Student: The target is a LexA repressor DNA-binding domain-containing protein from Kaistia: MMHRCPCCQHEFADPEPPVGLTRVQARVLRVIKDLIAKRGFSPSYAEICAAAGMPSRSSINRVVCALHERGFINFHPGRARSISIVQQRAAA

The starting antibody Fv, with its heavy (HC) and light (LC) chains each numbered sequentially, is: VH: QVQLQQSGAELVKPGASVKLSCKASGYTFTDDSMQWVKQRPGQGLEWIGEIFPKYGLINYNQKFKGKATLTVDTSSSTAYMQLSSLTSEDSAVYYCANITPYSAYWGQGTTLTVSS VL: DVVMTQTPLSLPVSLGDQASISCRSSQSLLNNQGNTYLHWYLQKPGQSPKLLIYKVSNRASGVPDRFSGSGSGTDFTLKISRVEAEDLGVYFCSQIGLSPPTFGGGTKLEIK

Predicted starting complex, target first:
Amino acid sequence: MMHRCPCCQHEFADPEPPVGLTRVQARVLRVIKDLIAKRGFSPSYAEICAAAGMPSRSSINRVVCALHERGFINFHPGRARSISIVQQRAAA
Amino acid sequence: QVQLQQSGAELVKPGASVKLSCKASGYTFTDDSMQWVKQRPGQGLEWIGEIFPKYGLINYNQKFKGKATLTVDTSSSTAYMQLSSLTSEDSAVYYCANITPYSAYWGQGTTLTVSS
Amino acid sequence: DVVMTQTPLSLPVSLGDQASISCRSSQSLLNNQGNTYLHWYLQKPGQSPKLLIYKVSNRASGVPDRFSGSGSGTDFTLKISRVEAEDLGVYFCSQIGLSPPTFGGGTKLEIK
Repeated sequence: MMHRCPCCQHEFADPEPPVGLTRVQARVLRVIKDLIAKRGFSPSYAEICAAAGMPSRSSINRVVCALHERGFINFHPGRARSISIVQQRAAA
Repeated sequence: QVQLQQSGAELVKPGASVKLSCKASGYTFTDDSMQWVKQRPGQGLEWIGEIFPKYGLINYNQKFKGKATLTVDTSSSTAYMQLSSLTSEDSAVYYCANITPYSAYWGQGTTLTVSS
Repeated sequence: DVVMTQTPLSLPVSLGDQASISCRSSQSLLNNQGNTYLHWYLQKPGQSPKLLIYKVSNRASGVPDRFSGSGSGTDFTLKISRVEAEDLGVYFCSQIGLSPPTFGGGTKLEIK
């Protein structure tokens, strides 16, 4: 089933998303969480591109919108380094 | 315990370059960023930049772009900072540091003197 | 960049006095995660900075309870309830939650 990001209009399909995330979305979320935990501030999109091995900034926009739509992050579209993690109390 | 051991004092001429080192132990070198900070006599502290070996990320303070170049050697757990086109304004103590939201560890500092 | 302004620049005290150091930021340090990563350091003569307080009010390991931090938003304070000779040096506030990290200009604690 094709998935459309409501923020960027890209359509994409992934082989098998874990827990409602695509493999790319999960990798990007893990990178974002790790960088915030270790440095105390949001990564830039350029840093996410480099750390997650993403091909372009438009790919990052699509993934960030998808993570936001699914309730994993918040961000401010007009501000650099504005990503925050939605605190989710998952069972251990 | 975390230890950051920095290279010894340097005396260099204007226009030269210098490469400072910082050897880390007591933690997994690639797990955290290594940061660099400048302190001139009678001045505050200035964050130069960071290198995050796990991701190959380098983030510079805009003020130090073109002046500082950060690299690492993960096999020896050593971070490096090269300073280029040295002037008297580069005379300072330079620290490597591992600063996180919950902790901070600093090297002992390397004194750089740029003198004609 | 976030400017961190400390007052006073120099603070002469007698042993046993309370000392209070102010740090003011040019913008709120409350980050988009709801945290405030304001740290306090002491740099003793001839030494590198040592972390005293992290996240406004939490003492680092091994820091005596006579040190306390408080504040929110743009205004922060470090207090020493009873100054001892070992406390002399330069105190810095620092923020790391807004890139780039920035430091206050320092406050020199001097024993009269």

Tutor: Every structure and every effect on binding here is a computer prediction, not a measurement.

Student: What does HC p.Tyr55Gly + HC p.Thr100Pro do?

Tutor: It ranks far lower than the start, which remains our template, the best design so far. HC Tyr55 lies against target Val31, Asp34, Leu35 and Ala51 and hydrogen-bonds to Asp34, while HC Thr100 only grazes target Lys38. The variant has no reliable bound structure. Glycine removes the ring and proline restricts the backbone, so either could be responsible.

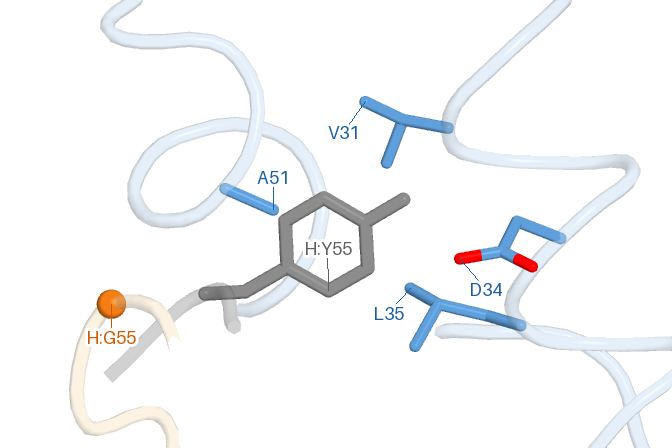
HC p.Tyr55Gly is overlaid on the template's pose, with the old side chain gray, the new residue orange and target Val31, Asp34, Leu35 and Ala51 blue. In every panel, a dashed line is a polar contact in that particular model; the text goes by what most predictions agree on, which may be fewer bonds.

Student: And LC p.Asn32Ser + LC p.Ser99Leu?

Tutor: Predicted affinity rises, and this becomes the template. LC Asn32 only brushes the target, whereas the shorter serine hydrogen-bonds to target Ser84. LC Leu99 keeps serine's contact with target Phe41 and also reaches Arg81, plausibly offering the aromatic ring a better nonpolar partner. Elsewhere, HC Asn59 gains hydrogen bonds to target Glu47 and Arg81, and HC Pro101 meets target Ala37. Neither swap can take sole credit.

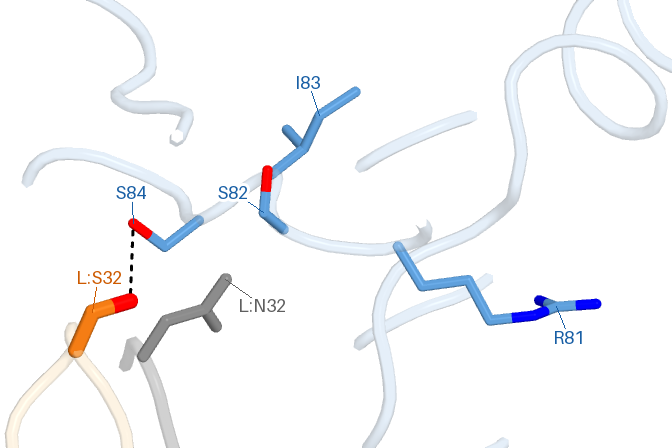
LC p.Asn32Ser is shown beside target Arg81, Ser82, Ile83 and Ser84.

Student: How does HC p.Pro101Leu + LC p.Gly97Leu fare?

Tutor: It is predicted to impair binding severely. At HC 101, leucine keeps target Arg39 and Gly40 but trades Ala37 for Lys38. LC Leu97 rests on target Phe41, which glycine hardly reaches, and HC Phe52 loses target Lys38. These contacts don't explain so large a drop, though replacing proline and glycine may reshape the loops.

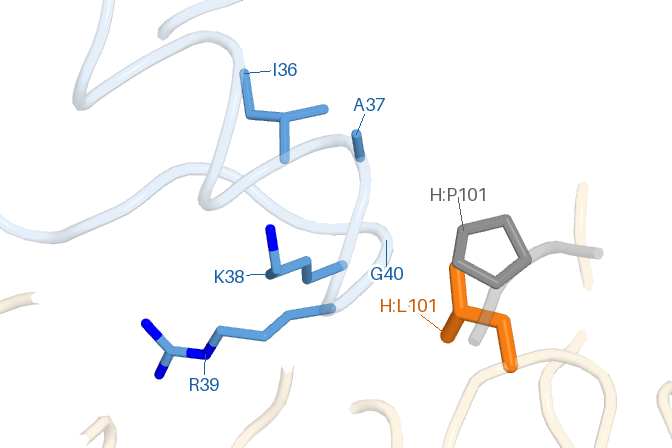
HC p.Pro101Leu appears with target Ile36 through Gly40.

Student: What about HC p.Tyr55Trp + LC p.Gly97Ala?

Tutor: Predicted affinity falls steeply. Tryptophan still covers target Asp34, Leu35 and Ala51 but lacks tyrosine's hydrogen bond, and LC Ala97 just skims target Phe41. LC Asn31 gains a bond to the target Gly40 backbone, yet HC Asn59 loses target Arg81 and HC Pro101 loses target Ala37 and Gly40. The cost may be spread across these losses.

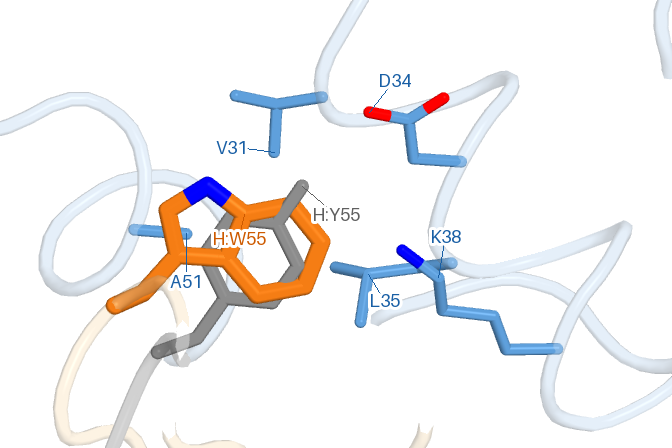
HC p.Tyr55Trp is drawn among target Val31, Asp34, Leu35, Lys38 and Ala51.

Student: Where does HC p.Leu57Ile + LC p.Gln33Phe rank?

Tutor: Lower than the template. Isoleucine touches target Leu35 and Glu47 just as leucine does. The clearer change is at LC 33: glutamine lies along target Ser84 and Ile85 and hydrogen-bonds to the Ile85 backbone, while phenylalanine keeps only the packing against Ile85. That suggests a nonpolar ring is a poor substitute for the amide.

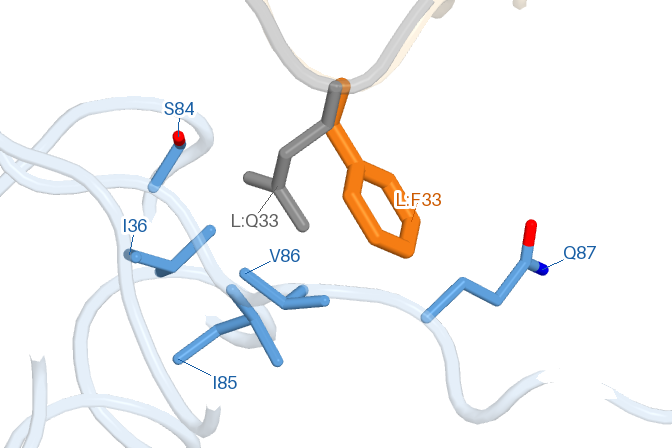
LC p.Gln33Phe is shown with target Ile36 and Ser84 through Gln87.

Student: What happens with HC p.Tyr55Asn + HC p.Tyr102Leu?

Tutor: The variant ranks much lower, and its placement on the target is uncertain. Asparagine can hydrogen-bond, but is probably too short to replace tyrosine across target Asp34, Leu35 and Ala51. HC Tyr102 has only a glancing contact with target Ala37, although it could support its own loop.

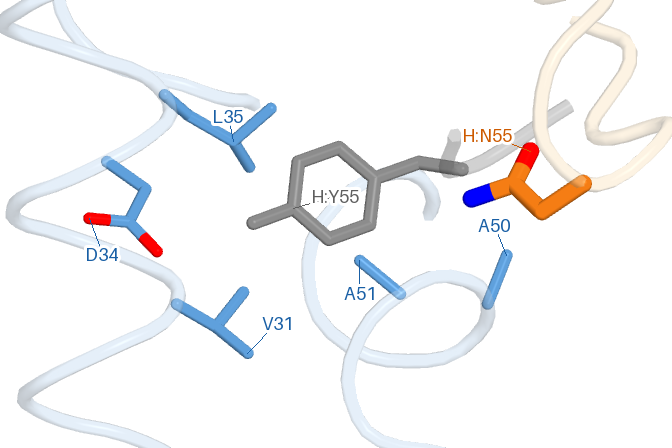
HC p.Tyr55Asn appears beside target Val31, Asp34, Leu35, Ala50 and Ala51.

Student: And HC p.Asp32Asn + LC p.Tyr37Asn?

Tutor: This pair is predicted to improve binding, and both swaps enter the template. LC Tyr37 leans on target Gly40, whereas asparagine hydrogen-bonds to its backbone. Glycine has no side chain to shield that backbone, so a small amide may suit it well. HC 32 stays at the fringe of target Lys38, and HC Pro101 loses target Ala37 and Arg39. The new bond is a plausible explanation, but removing the HC charge could also contribute.

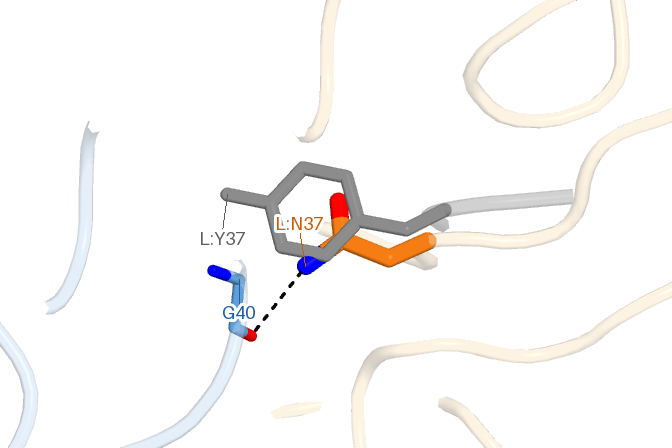
LC p.Tyr37Asn is drawn next to target Gly40.

Student: What comes of HC p.Asn32Glu + LC p.Gln33Asn?

Tutor: Predicted affinity is essentially unchanged, so the template stays. HC Glu32 makes fuller contact with target Lys38 than asparagine does, but forms no salt bridge. LC Asn33 preserves the contacts with target Ser84 and Ile85, including the backbone hydrogen bond, which suggests either amide can serve there.

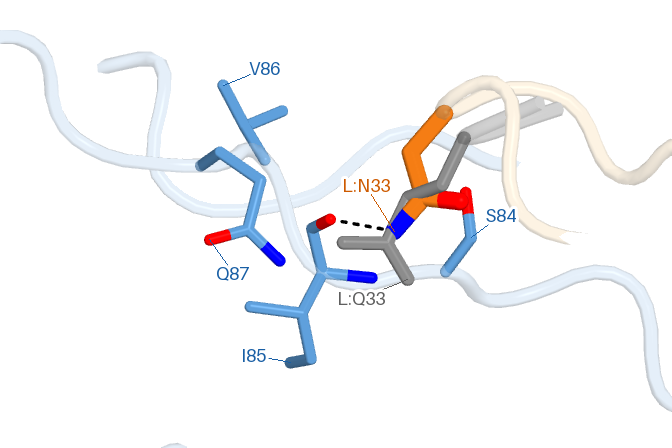
LC p.Gln33Asn is shown alongside target Ser84 through Gln87.

Student: How about HC p.Tyr55Arg + HC p.Leu57His?

Tutor: It ranks far lower and yields no dependable model of the complex. In the template, both residues cover target Leu35. Arginine might in principle pair with target Asp34, but two more polar side chains probably make a poor cover for the neighboring leucine.

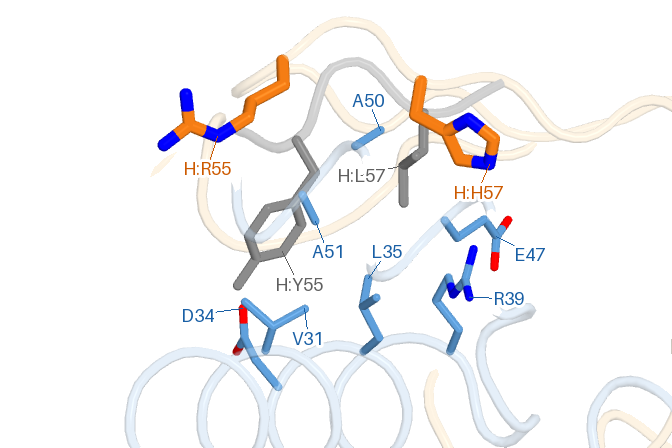
HC p.Tyr55Arg + HC p.Leu57His is overlaid on the template's pose near target Asp34, Leu35, Glu47 and Ala51.

Student: What is the effect of LC p.Ser32His + LC p.Gln33Leu?

Tutor: Predicted affinity falls. Histidine exchanges serine's hydrogen bond to target Ser84 for bonds to the Ser82 and Ile83 backbone, and nestles against that stretch. Leucine keeps target Ser84 but loses Ile85, having no side-chain group to bond with it. HC Pro101 regains target Arg39, while HC Ser33 and HC Thr100 lose target Arg39 and Lys38, respectively. The additions apparently don't cover the losses.

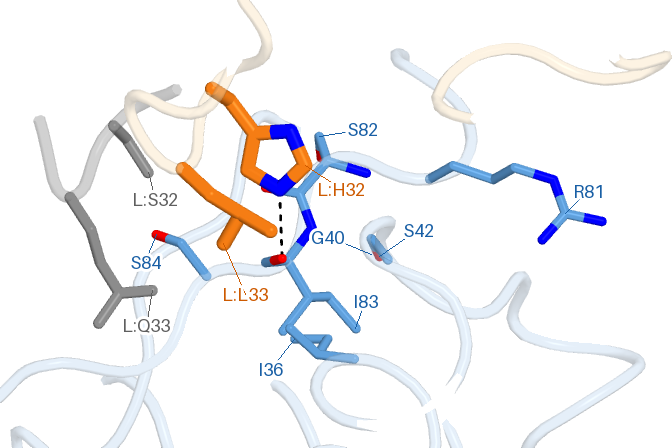
LC p.Ser32His + LC p.Gln33Leu appears with target residues including Arg81 through Ser84.

Student: And HC p.Leu57Gln + LC p.Ile96Glu?

Tutor: Together they are predicted to impair binding greatly, leaving no trustworthy pose. HC Leu57 sits against target Leu35 and Glu47, and LC Ile96 lies at the edge of target Arg39, Gly40 and Phe41. Both swaps replace hydrocarbon with polar groups, which may be costly to bury.

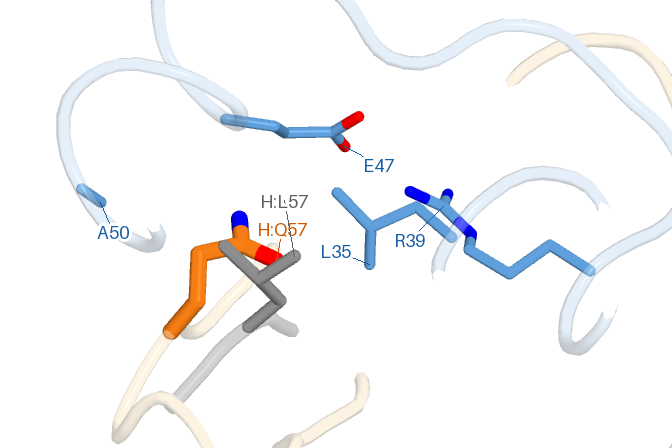
HC p.Leu57Gln is drawn with target Leu35, Arg39, Glu47 and Ala50.

Student: How does HC p.Asp31Trp + HC p.Tyr55Ala compare?

Tutor: It ranks far below the template, with its bound arrangement unresolved. HC Asp31 bonds to target Lys38 through its own backbone, which tryptophan could in principle do too. Alanine cannot supply tyrosine's ring or its bond to target Asp34, making it the likelier cause, though tryptophan's bulk may also matter.

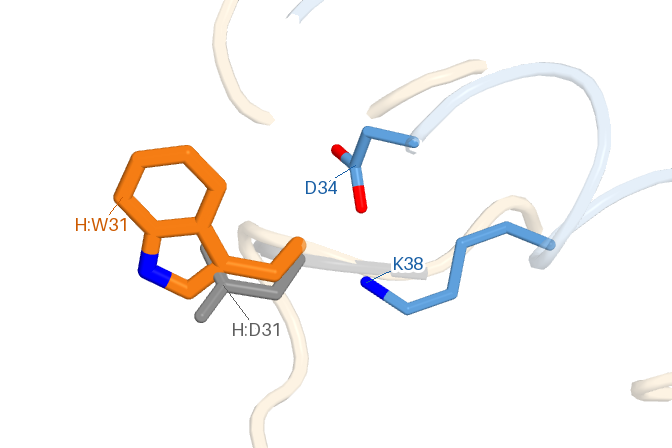
HC p.Asp31Trp is placed on the template's pose beside target Asp34 and Lys38.

Student: What does HC p.Tyr55Trp + HC p.Pro101Arg give?

Tutor: A lower rank. Tryptophan spreads onto target Val31 but again lacks the Asp34 hydrogen bond. Where proline meets only target Gly40, arginine adds packing on Ala37 and Arg39 and bonds to the Ala37 and Lys38 backbone. Other hydrogen bonds form nearby, but HC Asp31 and HC Phe52 lose target Lys38, and HC Ser33 loses target Arg39. New contacts don't necessarily compensate for displaced ones.

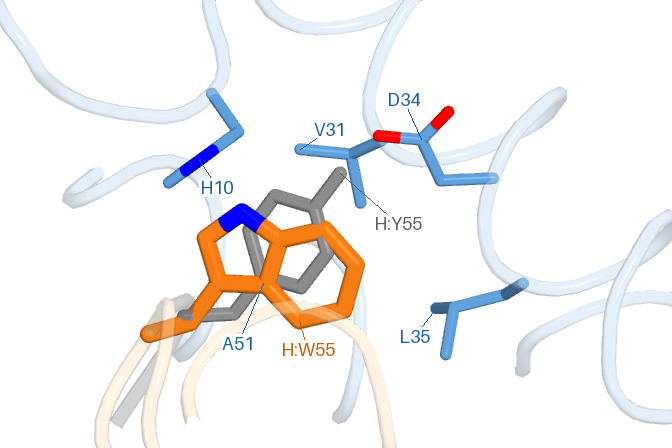
HC p.Tyr55Trp is shown near target Val31, Asp34, Leu35 and Ala51, with the template overlaid on the new pose.

Student: What about HC p.Tyr55Asn + HC p.Leu57Gly?

Tutor: Predicted affinity falls sharply, and no convincing complex emerges. Shrinking both side chains presumably strips away much of the packing around target Leu35, along with that on Glu47 and Ala51.

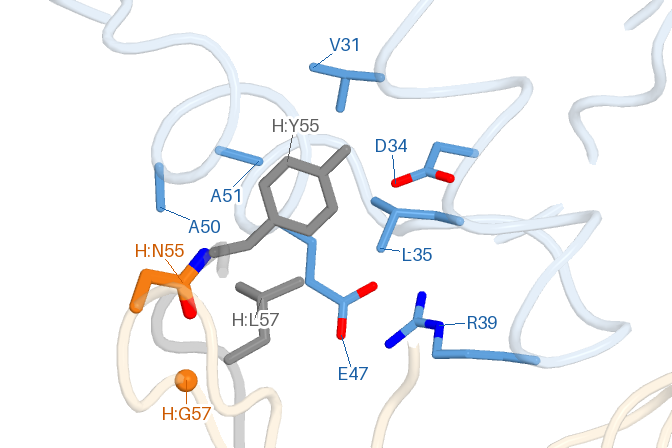
HC p.Tyr55Asn + HC p.Leu57Gly is placed on the template's pose by target Asp34, Leu35, Glu47 and Ala51.

Student: And HC p.Leu57Pro + HC p.Thr100Glu?

Tutor: This variant ranks much lower. Proline keeps target Glu47 but loses Leu35, and may also strain the loop. HC Glu100 scarcely reaches target Lys38, which threonine rests against, so the opposite charges produce no salt bridge. Target Arg39 gains HC Pro101 and loses HC Ser33. Poorer packing at both swapped positions may explain the drop.

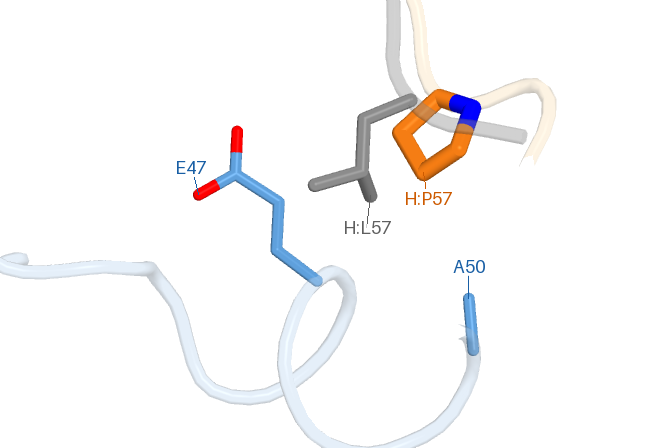
HC p.Leu57Pro appears with target Glu47 and Ala50, with the template overlaid on the new pose.

Student: How does HC p.Tyr55Ile + LC p.Gln33Leu turn out?

Tutor: It is predicted to impair binding heavily and cannot be positioned reliably. Neither new side chain can make the old hydrogen bonds to target Asp34 and Ile85. The earlier variant with LC Leu33 keeps a pose and suffers less, which points tentatively to HC Ile55.

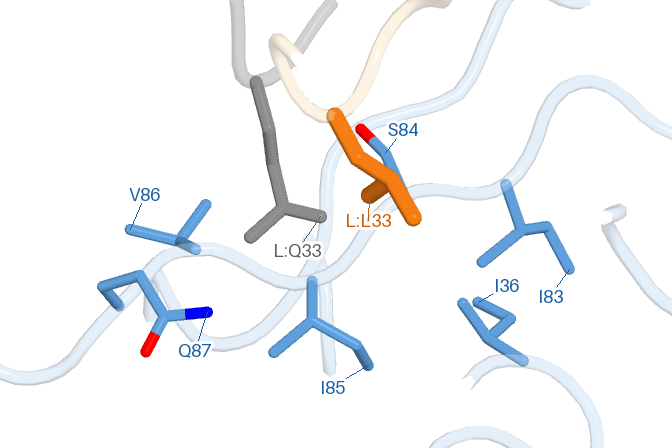
LC p.Gln33Leu is overlaid on the template's pose near target Ile36 and Ile83 through Gln87.

Student: What happens with HC p.Tyr55Val + LC p.Gly97Ser?

Tutor: Predicted affinity falls a long way, and the new contacts are uncertain. Valine is nonpolar but short, with no hydroxyl for target Asp34. Serine adds a side chain where LC Gly97 lightly touches target Gly40 and Phe41. This pair alone cannot separate their effects.

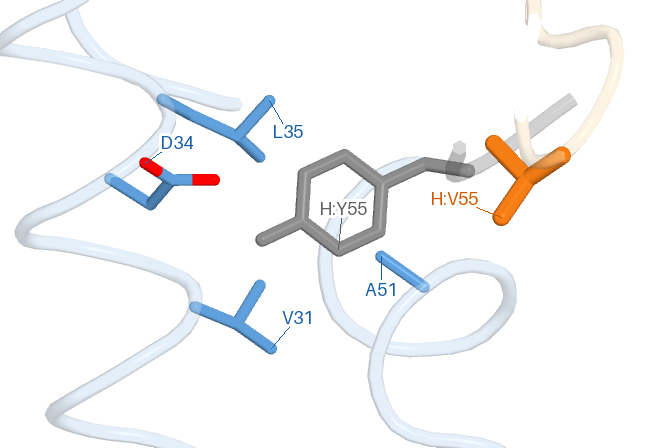
HC p.Tyr55Val is placed on the template's pose among target Val31, Asp34, Leu35 and Ala51.

Student: And HC p.Asp31Asn + LC p.Gly97Ser?

Tutor: It ranks about level with the template, and neither swap is kept. HC Asn31 retains the backbone hydrogen bond to target Lys38 and adds one through its side chain. LC Ser97, like glycine, only grazes target Gly40 and Phe41. Serine thus seems tolerable, suggesting that HC Val55 drives the previous variant's fall.

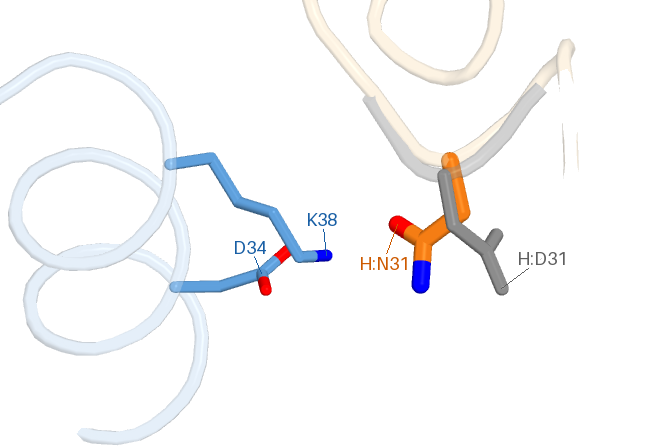
HC p.Asp31Asn is drawn beside target Asp34 and Lys38.

Student: Which design is best overall?

Tutor: The template carrying HC p.Asp32Asn + LC p.Asn32Ser + LC p.Tyr37Asn + LC p.Ser99Leu. It ranks far higher than the start, and its interface is predicted with confidence. Its sequence is: VH: QVQLQQSGAELVKPGASVKLSCKASGYTFTDNSMQWVKQRPGQGLEWIGEIFPKYGLINYNQKFKGKATLTVDTSSSTAYMQLSSLTSEDSAVYYCANITPYSAYWGQGTTLTVSS VL: DVVMTQTPLSLPVSLGDQASISCRSSQSLLNSQGNTNLHWYLQKPGQSPKLLIYKVSNRASGVPDRFSGSGSGTDFTLKISRVEAEDLGVYFCSQIGLLPPTFGGGTKLEIK

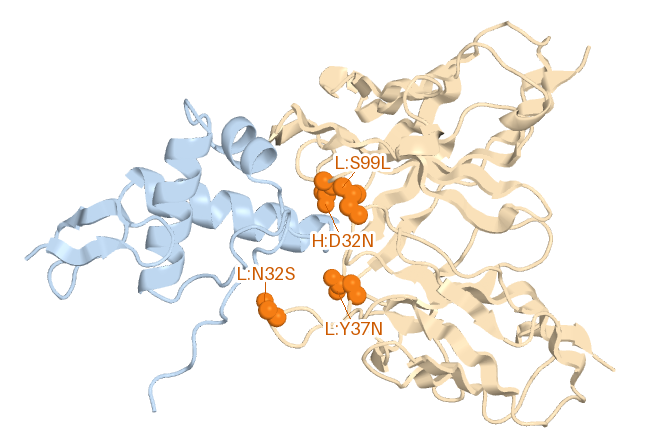
The whole final complex shows the target in pale blue, the binder in pale orange and the side chains that differ from the start as orange spheres.

Student: So what does this target want from a binder?

Tutor: On the target's helices, the predictions favor nonpolar cover for Leu35 from HC Phe52, Tyr55 and Leu57. Tyrosine offers both a ring for packing and a hydroxyl for target Asp34. Polar partners surround that patch: HC Lys54 and HC Glu50 form salt bridges with target Asp34 and Arg39, respectively, and HC Asn59 bonds to target Glu47 and Arg81, though no swap tests these partners or HC Phe52.

Along the target's loops, they favor compact hydrogen-bonding groups: LC Ser32 for target Ser84, an amide at LC 33 for the target Ile85 backbone, and LC Asn37 for the target Gly40 backbone. LC Leu99 supplies a nonpolar surface for target Phe41.

They disfavor replacing HC Tyr55 or HC Leu57, even conservatively, putting larger residues at HC Pro101, and making LC 33 nonpolar. Glycine or serine looks safest at LC 97. Because the swaps all come in pairs, these preferences are inferred from patterns across variants.